Target, a YafQ family toxin of a type II toxin-antitoxin system from Lacticaseibacillus: MSLLKLKYTHSAKKQLKKINLSSEDKDCLEKCLDSLCVGKELPKRYHDHSLSGNWINHREFHLRPNLLVIYSIDGEELILTVVAVGRHHNLLGI

Starting binder, a nanobody of 120 residues: DVQLVESGGGLVQAGGSLGLSCAASGTSYFFSRMGWYRQAPGKQREMVATSLGSSVTYYADSAKGRFTISRDNAKNTVYLQMNSLKPEDTAVYYCNYDPVVIDDDDTDYWGQGTQVTVSS

Backbone model:
Amino acid sequence: MSLLKLKYTHSAKKQLKKINLSSEDKDCLEKCLDSLCVGKELPKRYHDHSLSGNWINHREFHLRPNLLVIYSIDGEELILTVVAVGRHHNLLGI
Amino acid sequence: DVQLVESGGGLVQAGGSLGLSCAASGTSYFFSRMGWYRQAPGKQREMVATSLGSSVTYYADSAKGRFTISRDNAKNTVYLQMNSLKPEDTAVYYCNYDPVVIDDDDTDYWGQGTQVTVSS
């Protein structure tokens, strides 16, 4: 698998600034995203899985139990894009 | 902006070793990717090795087991140790800096390149 370039949408950038993650959470987020970019699976505690419905072709993982990271992978352009970051109910309504 | 200064290229016999370095200056440095690409005459530029911001490393198949990328964040410098060199490794090697920042402009920076020539 080829190395994926990491990008953020404008909305994900705004959400990250508003959340203002701790240094520990920022390091954890970076490690998770870097692992995904090199084709590694995340540890099971992150519950990385595919989404459906309005989020078809997207995936999510839980950086913390109530803090989600939604992303997509474009295998042709070799880009992983972070699309949204936020609390579960704000992003998914559940 | 970012300025990249490469060094360490040269002529080496097949089976030999060579170390490259690249120092980055002129920017704040968080979670950026630094790496090495190469381009042989008449060929497309290809990735050789990348050091991601979390210290995860990634190697092209042609480099695995022979090349080692390392990074000194205090010096803002990335290194490429190349062992067991082959004539096929002959190319211009370019340092790459990808800022991967939460800004809108996600433009990569490139060094001028350093020539590596491996004679048989």

The site spans the target's N-terminal loop (Met1 to Leu4), a strand (Lys5 to Tyr8), and helical residues between Lys13 and Val38. Numbering is sequential along each chain and follows no antibody scheme. Every structure and effect here is computed, and none is confirmed by experiment.

## Position 98

Problem: Would the binder's CDR3 change p.Asp98Tyr give better or worse predicted binding than the starting design?

Solution: Far better. Asp98 forms a salt bridge with target Lys5, whereas Tyr98 lies against that lysine and hydrogen-bonds to the backbone of target Leu6. The longer aromatic side chain may help seat the whole loop: binder Val101 and Asp104 gain backbone hydrogen bonds to target Lys13, although binder Val100 leaves target Leu6. This candidate becomes the current lead.

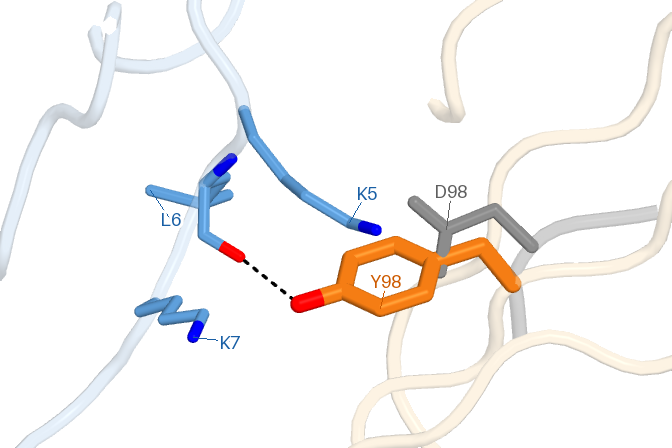
The change p.Asp98Tyr, old side chain gray and new orange, with target Lys5, Leu6 and Lys7 in blue. Throughout, dashed lines are the polar contacts of just the one model drawn; the text counts only contacts that most of the models share.

## Positions 53 and 58

Problem: Is the current lead improved by p.Gly53Ser with p.Tyr58Val, both in CDR2?

Solution: It appears not; predicted binding is about the same. Ser53 keeps glycine's backbone hydrogen bond to target Asp34 and adds contact with target Glu30. Val58 only grazes target Leu3 and Val38, giving up tyrosine's packing and its hydrogen bond to the target Met1 backbone. Gain and loss may cancel, and the lead stays.

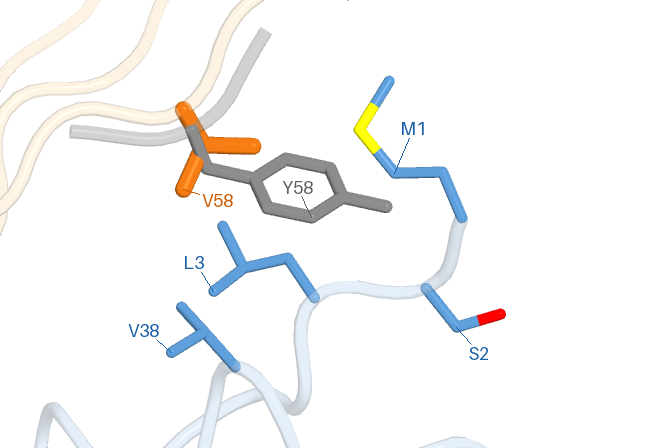
The change p.Tyr58Val beside target Met1, Ser2, Leu3 and Val38.

## Positions 52 and 54

Problem: Does p.Leu52Tyr with p.Ser54Arg predict a stronger binder, a weaker binder, or no change?

Solution: A much weaker binder, with no reliable placement on the target. In the lead, Leu52 rests on target Leu3 and Asp34, while Ser54 nestles against target Glu30, Lys31 and Asp34, hydrogen-bonding to the last. Larger side chains plausibly crowd this close fit, though either could be responsible.

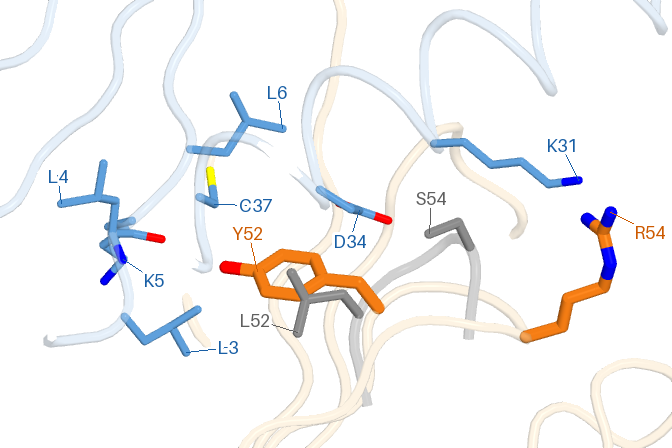
The changes p.Leu52Tyr and p.Ser54Arg, overlaid on the lead's pose, near target Leu3, Lys31 and Asp34.

## Positions 58 and 108

Problem: Is the interaction likely to be reinforced by p.Tyr58Arg with p.Asp108Gly?

Solution: No, it is likely undermined severely, and the modelled arrangement becomes uncertain. Arginine would put a charge where Tyr58 covers the hydrophobic target Leu3 and Val38. Glycine cannot keep the salt bridge from Asp108 to target Lys5. Either might explain the loss.

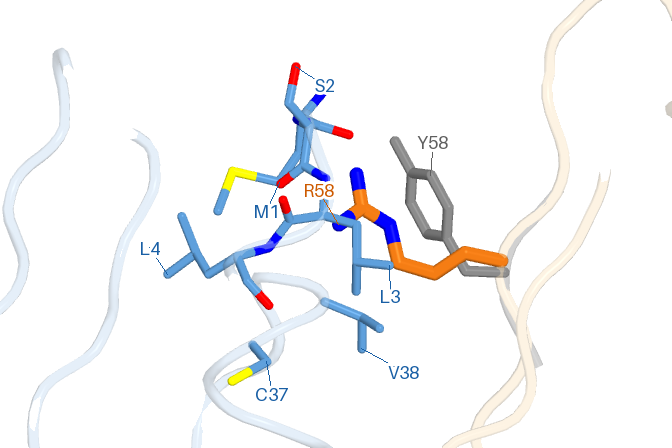
The change p.Tyr58Arg, overlaid on the lead's pose, near target Met1, Leu3 and Val38.

## Positions 31 and 33

Problem: Is the CDR1 pair p.Phe31Lys and p.Arg33Ile predicted to gain affinity?

Solution: No, predicted affinity falls sharply, and no dependable pose emerges. In the lead, Phe31 leans on target Glu30, and Arg33 hydrogen-bonds to the target Leu4 backbone while touching target Cys37. Isoleucine's side chain cannot donate that bond, and lysine lacks a flat packing face, so both are suspects.

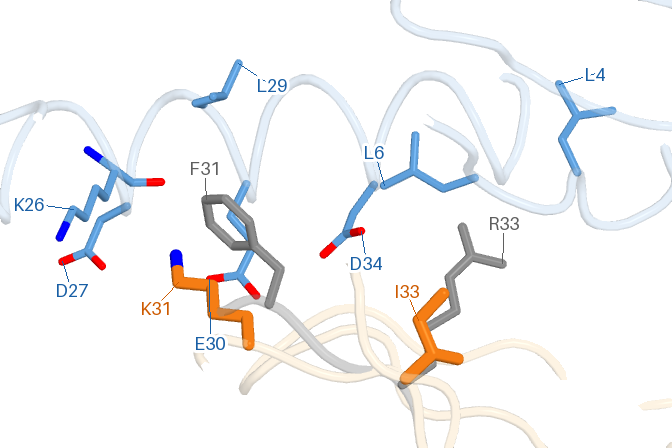
The changes p.Phe31Lys and p.Arg33Ile, overlaid on the lead's pose, near target Leu4, Glu30 and Asp34.

## Position 50

Problem: Would p.Thr50Ile give better or worse predicted binding than the current lead?

Solution: Neither; about the same. Both branched side chains touch target Leu3, and binder Leu52 picks up target Val38. Extra hydrophobicity seems to buy little here, so Thr50 remains.

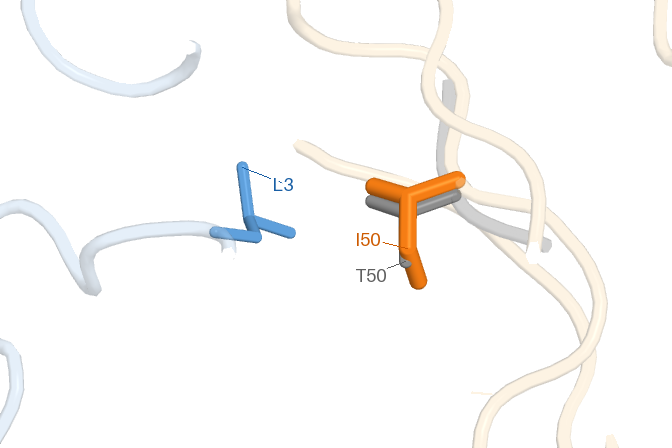
The change p.Thr50Ile beside target Leu3.

## Positions 32 and 33

Problem: Is the current lead improved by p.Ser32Asn with p.Arg33Trp?

Solution: It appears not; predicted binding worsens greatly, leaving no trustworthy pose. Ser32 only brushes target Glu30, but Arg33 reaches the target Leu4 backbone. A bulky, rigid tryptophan may be unable to replace that flexible donor, though asparagine could share the blame.

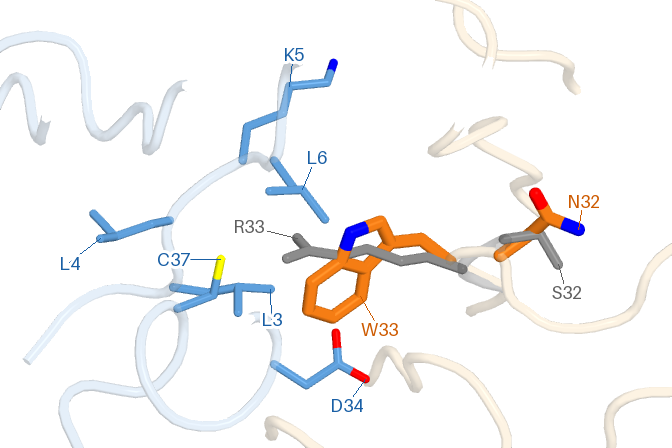
The changes p.Ser32Asn and p.Arg33Trp, overlaid on the lead's pose, near target Leu4, Asp34 and Cys37.

## Positions 58 and 98

Problem: Does p.Tyr58Trp with p.Tyr98Phe predict a stronger binder, a weaker binder, or no change?

Solution: A weaker binder. Trp58 preserves tyrosine's contacts except with target Ser2. Phe98 still lies on target Lys5 but, lacking a hydroxyl, loses the bond to the target Leu6 backbone. That seems the likelier cost, though the pair leaves it unproven. New packing by binder Phe31 and Met47 does not compensate.

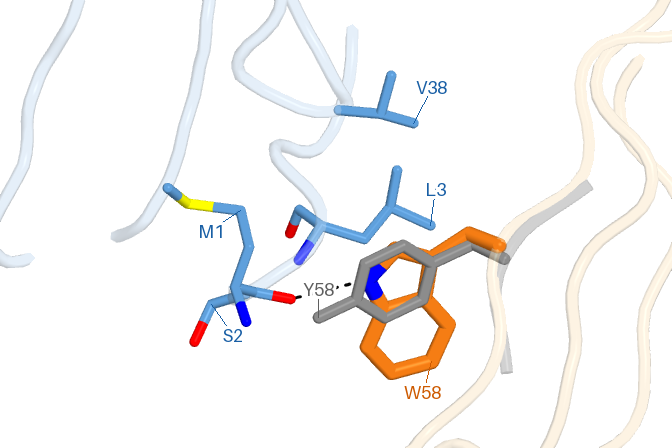
The change p.Tyr58Trp beside target Met1, Ser2, Leu3 and Val38.

## Position 53

Problem: Is the interaction likely to be reinforced by p.Gly53Pro?

Solution: No, it is likely undermined badly. The Gly53 backbone hydrogen-bonds to target Asp34; proline has no amide hydrogen and makes only glancing contact. Binder Ser54 also slips off target Glu30. Since serine keeps the bond and is tolerated in its pair, this turn probably needs an available backbone donor.

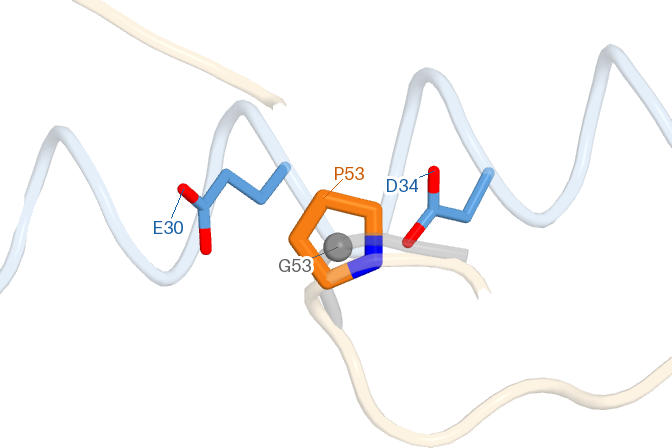
The change p.Gly53Pro beside target Glu30 and Asp34.

## Position 106

Problem: Is p.Asp106Ala, in CDR3, predicted to gain affinity?

Solution: No, it reduces predicted affinity. Asp106 forms a salt bridge with target Lys13, while alanine makes no lasting contact. Binder Val101 loses its backbone bond to the same lysine, suggesting that the charge pair steadies the loop. Added packing by binder Leu52 and Val100 falls short of replacing it.

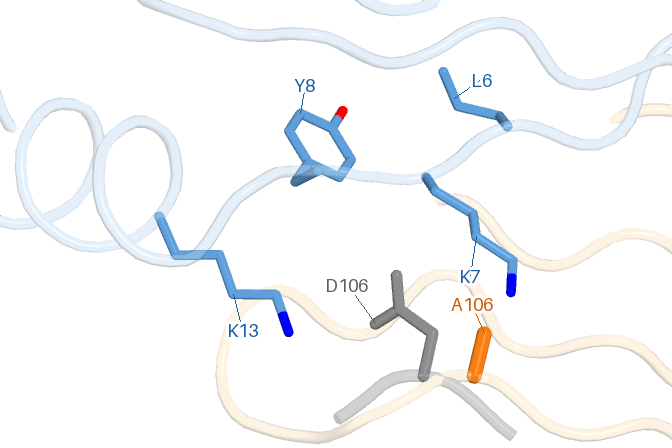
The change p.Asp106Ala near target Lys7, Tyr8 and Lys13.

## Positions 30 and 31

Problem: Would p.Phe30Met with p.Phe31Ile give better or worse predicted binding than the current lead?

Solution: Worse. Position 30 trades contact with target Lys26 for target Tyr8, and Ile31 still meets target Glu30. The contacts alone do not explain the decline; perhaps flat rings cover this surface more fully.

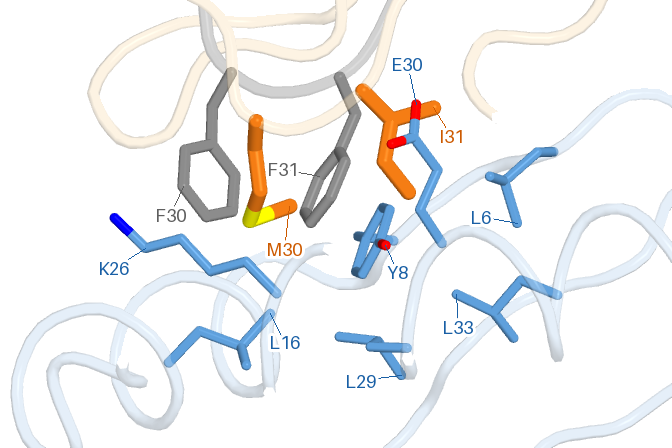
The changes p.Phe30Met and p.Phe31Ile near target Tyr8, Lys26 and Glu30.

## Positions 33 and 58

Problem: Is the current lead improved by p.Arg33Phe with p.Tyr58Val?

Solution: It appears not; predicted binding worsens. Phe33 merely skims the target, without arginine's bond to the target Leu4 backbone. Val58 keeps only packing on target Met1. Because Val58 is tolerated alongside Ser53, suspicion falls more on position 33.

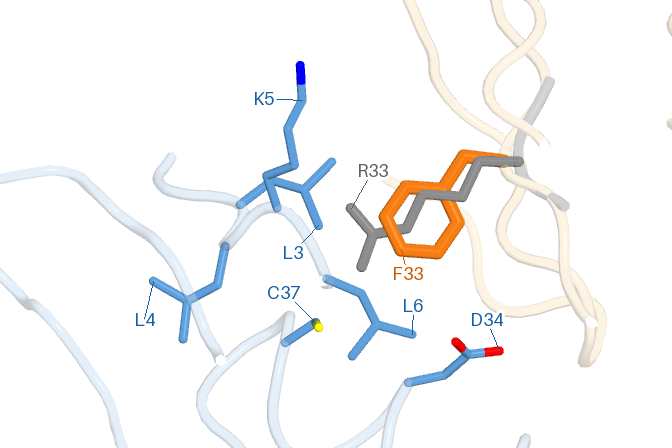
The change p.Arg33Phe near target Leu4, Leu6, Asp34 and Cys37.

## Positions 33 and 106

Problem: Does p.Arg33Tyr with p.Asp106Gly predict a stronger binder, a weaker binder, or no change?

Solution: A much weaker binder. Despite its hydroxyl, Tyr33 fails to reproduce the bond to target Leu4. Gly106 gives up the salt bridge to target Lys13, and binder Asp103 loses its own to target Lys17. Polar anchors disappear from both loops, probably outweighing new CDR2 contacts.

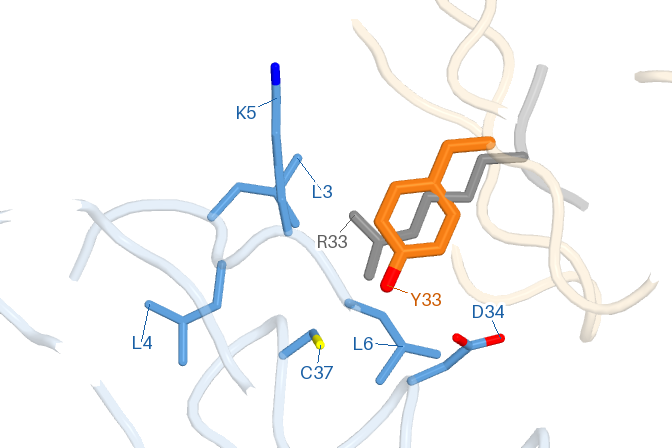
The change p.Arg33Tyr near target Leu4, Lys5, Asp34 and Cys37.

## Position 106 again

Problem: Is the interaction likely to be reinforced by p.Asp106Ile?

Solution: No, it is likely undermined heavily. Isoleucine finds no stable partner in place of the salt bridge to target Lys13. Backbone bonds also vanish from binder Val101 to target Lys13 and from binder Gly53 to target Asp34. With small and large nonpolar replacements both faring worse, the negative charge appears to matter.

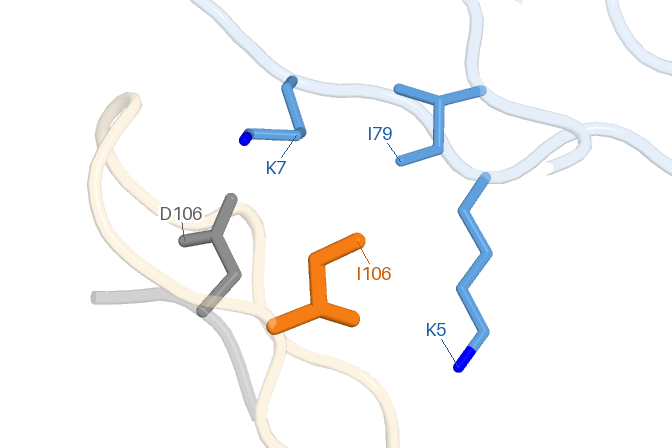
The change p.Asp106Ile, with the lead overlaid on the new pose, near target Lys5, Lys7 and Ile79.

## Positions 56 and 100

Problem: Is p.Val56Ile with p.Val100Ile predicted to gain affinity?

Solution: Yes, predicted affinity improves. Ile56 keeps target Asp34 and Val38 and extends to Lys31 and Ser35. Ile100 keeps target Tyr8 and adds Leu6. Binder Phe30 also gains a backbone bond to target Lys26. An extra carbon at each position plausibly fills spare room, though their shares are unknown. Both changes enter the current lead.

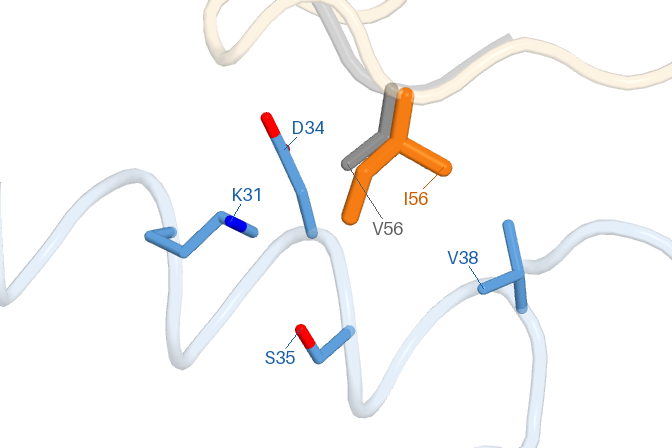
The change p.Val56Ile beside target Lys31, Asp34, Ser35 and Val38.

## Positions 102 and 104

Problem: Would p.Ile102Leu with p.Asp104Gly give better or worse predicted binding than the current lead?

Solution: Better. Leu102 retains isoleucine's contacts with target Leu16 and Lys17 and adds Lys13. Gly104 preserves the bond to target Lys13, which comes from the backbone and needs no side chain. Different branching or a freer turn may improve the fit. The current lead takes on both changes.

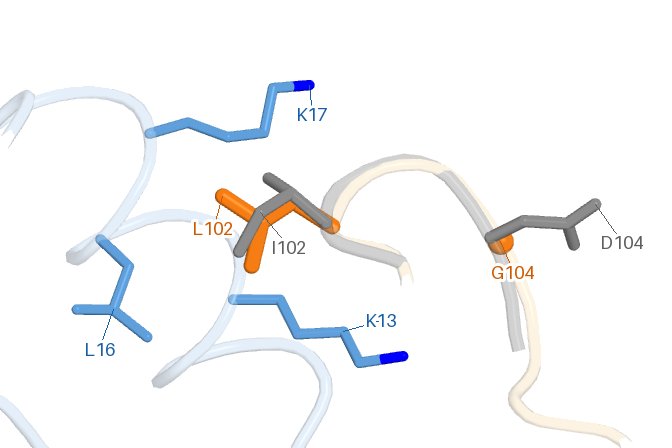
The changes p.Ile102Leu and p.Asp104Gly beside target Lys13, Leu16 and Lys17.

## Position 108

Problem: Is the current lead improved by p.Asp108Gln?

Solution: It appears not; predicted binding worsens. The salt bridge from Asp108 to target Lys5 dwindles to a faint touch with neutral glutamine. Polarity alone apparently cannot replace the charge.

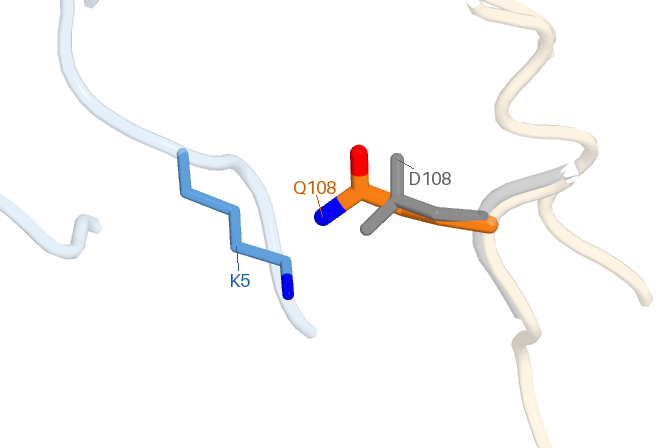
The change p.Asp108Gln beside target Lys5.

## Position 31

Problem: Does p.Phe31Trp predict a stronger binder, a weaker binder, or no change?

Solution: Essentially no change. Phe31 covers target Tyr8, Lys26, Leu29 and Glu30. Trp31 keeps Glu30, shifts toward target Leu6 and hydrogen-bonds to target Asp34. Meanwhile, binder Arg33 loses contact with target Cys37 and the salt bridge it makes to Asp34 in this lead. The exchange seems even, and Phe31 stays.

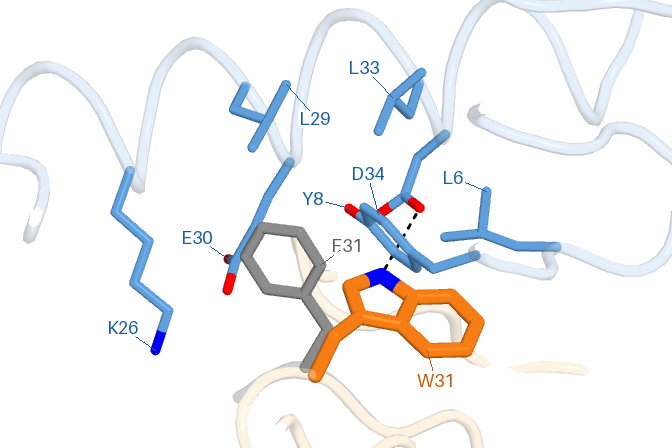
The change p.Phe31Trp near target Leu6, Tyr8, Glu30 and Asp34.

## Position 29

Problem: Is the interaction likely to be reinforced by p.Tyr29Asp?

Solution: No, it is likely left as is. Tyr29 scarcely reaches target Lys26, and aspartate finds no steady partner, suggesting a peripheral position. Binder Tyr58 gains a bond to the target Leu3 backbone, while binder Arg33 loses its salt bridge to target Asp34. The change is not kept.

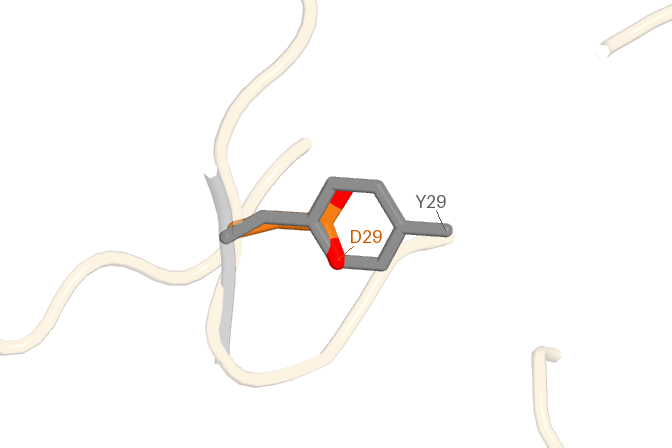
The change p.Tyr29Asp, with no target residue close enough to draw.

## What this target wants

The best design carries p.Val56Ile, p.Asp98Tyr, p.Val100Ile, p.Ile102Leu and p.Asp104Gly. It has a confidently modelled interface and is predicted to bind far better than the start.

Final sequence: DVQLVESGGGLVQAGGSLGLSCAASGTSYFFSRMGWYRQAPGKQREMVATSLGSSITYYADSAKGRFTISRDNAKNTVYLQMNSLKPEDTAVYYCNYYPIVLDGDDTDYWGQGTQVTVSS

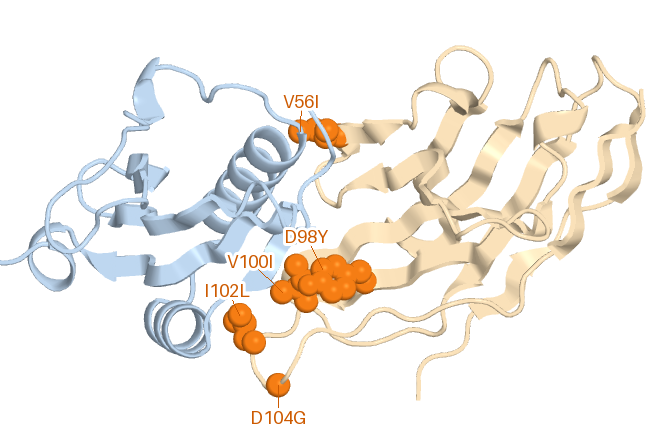
The final complex, target pale blue and binder pale orange, with changed side chains as orange spheres.

In CDR3, the predictions favor Tyr98 lying along target Lys5 and bonding to the target Leu6 backbone, with Asp106 and Asp108 pairing with target Lys13 and Lys5. They also favor aliphatic packing from Ile56, Ile100 and Leu102, plus Gly104, although these are tested only in pairs.

In CDR2, they favor a compact turn against target Asp34, with a backbone donor at 53 and a small polar Ser54, while Leu52 and Tyr58 cover target Leu3 and Val38. In CDR1, they favor rings at 30 and 31 and Arg33 reaching the target Leu4 backbone; every candidate replacing that arginine fares worse, always alongside another change. Binder positions 29 and 50 appear more forgiving.

The predictions argue against proline at 53, added bulk at 52 and 54 together, and removing the negative charge at 106 or 108.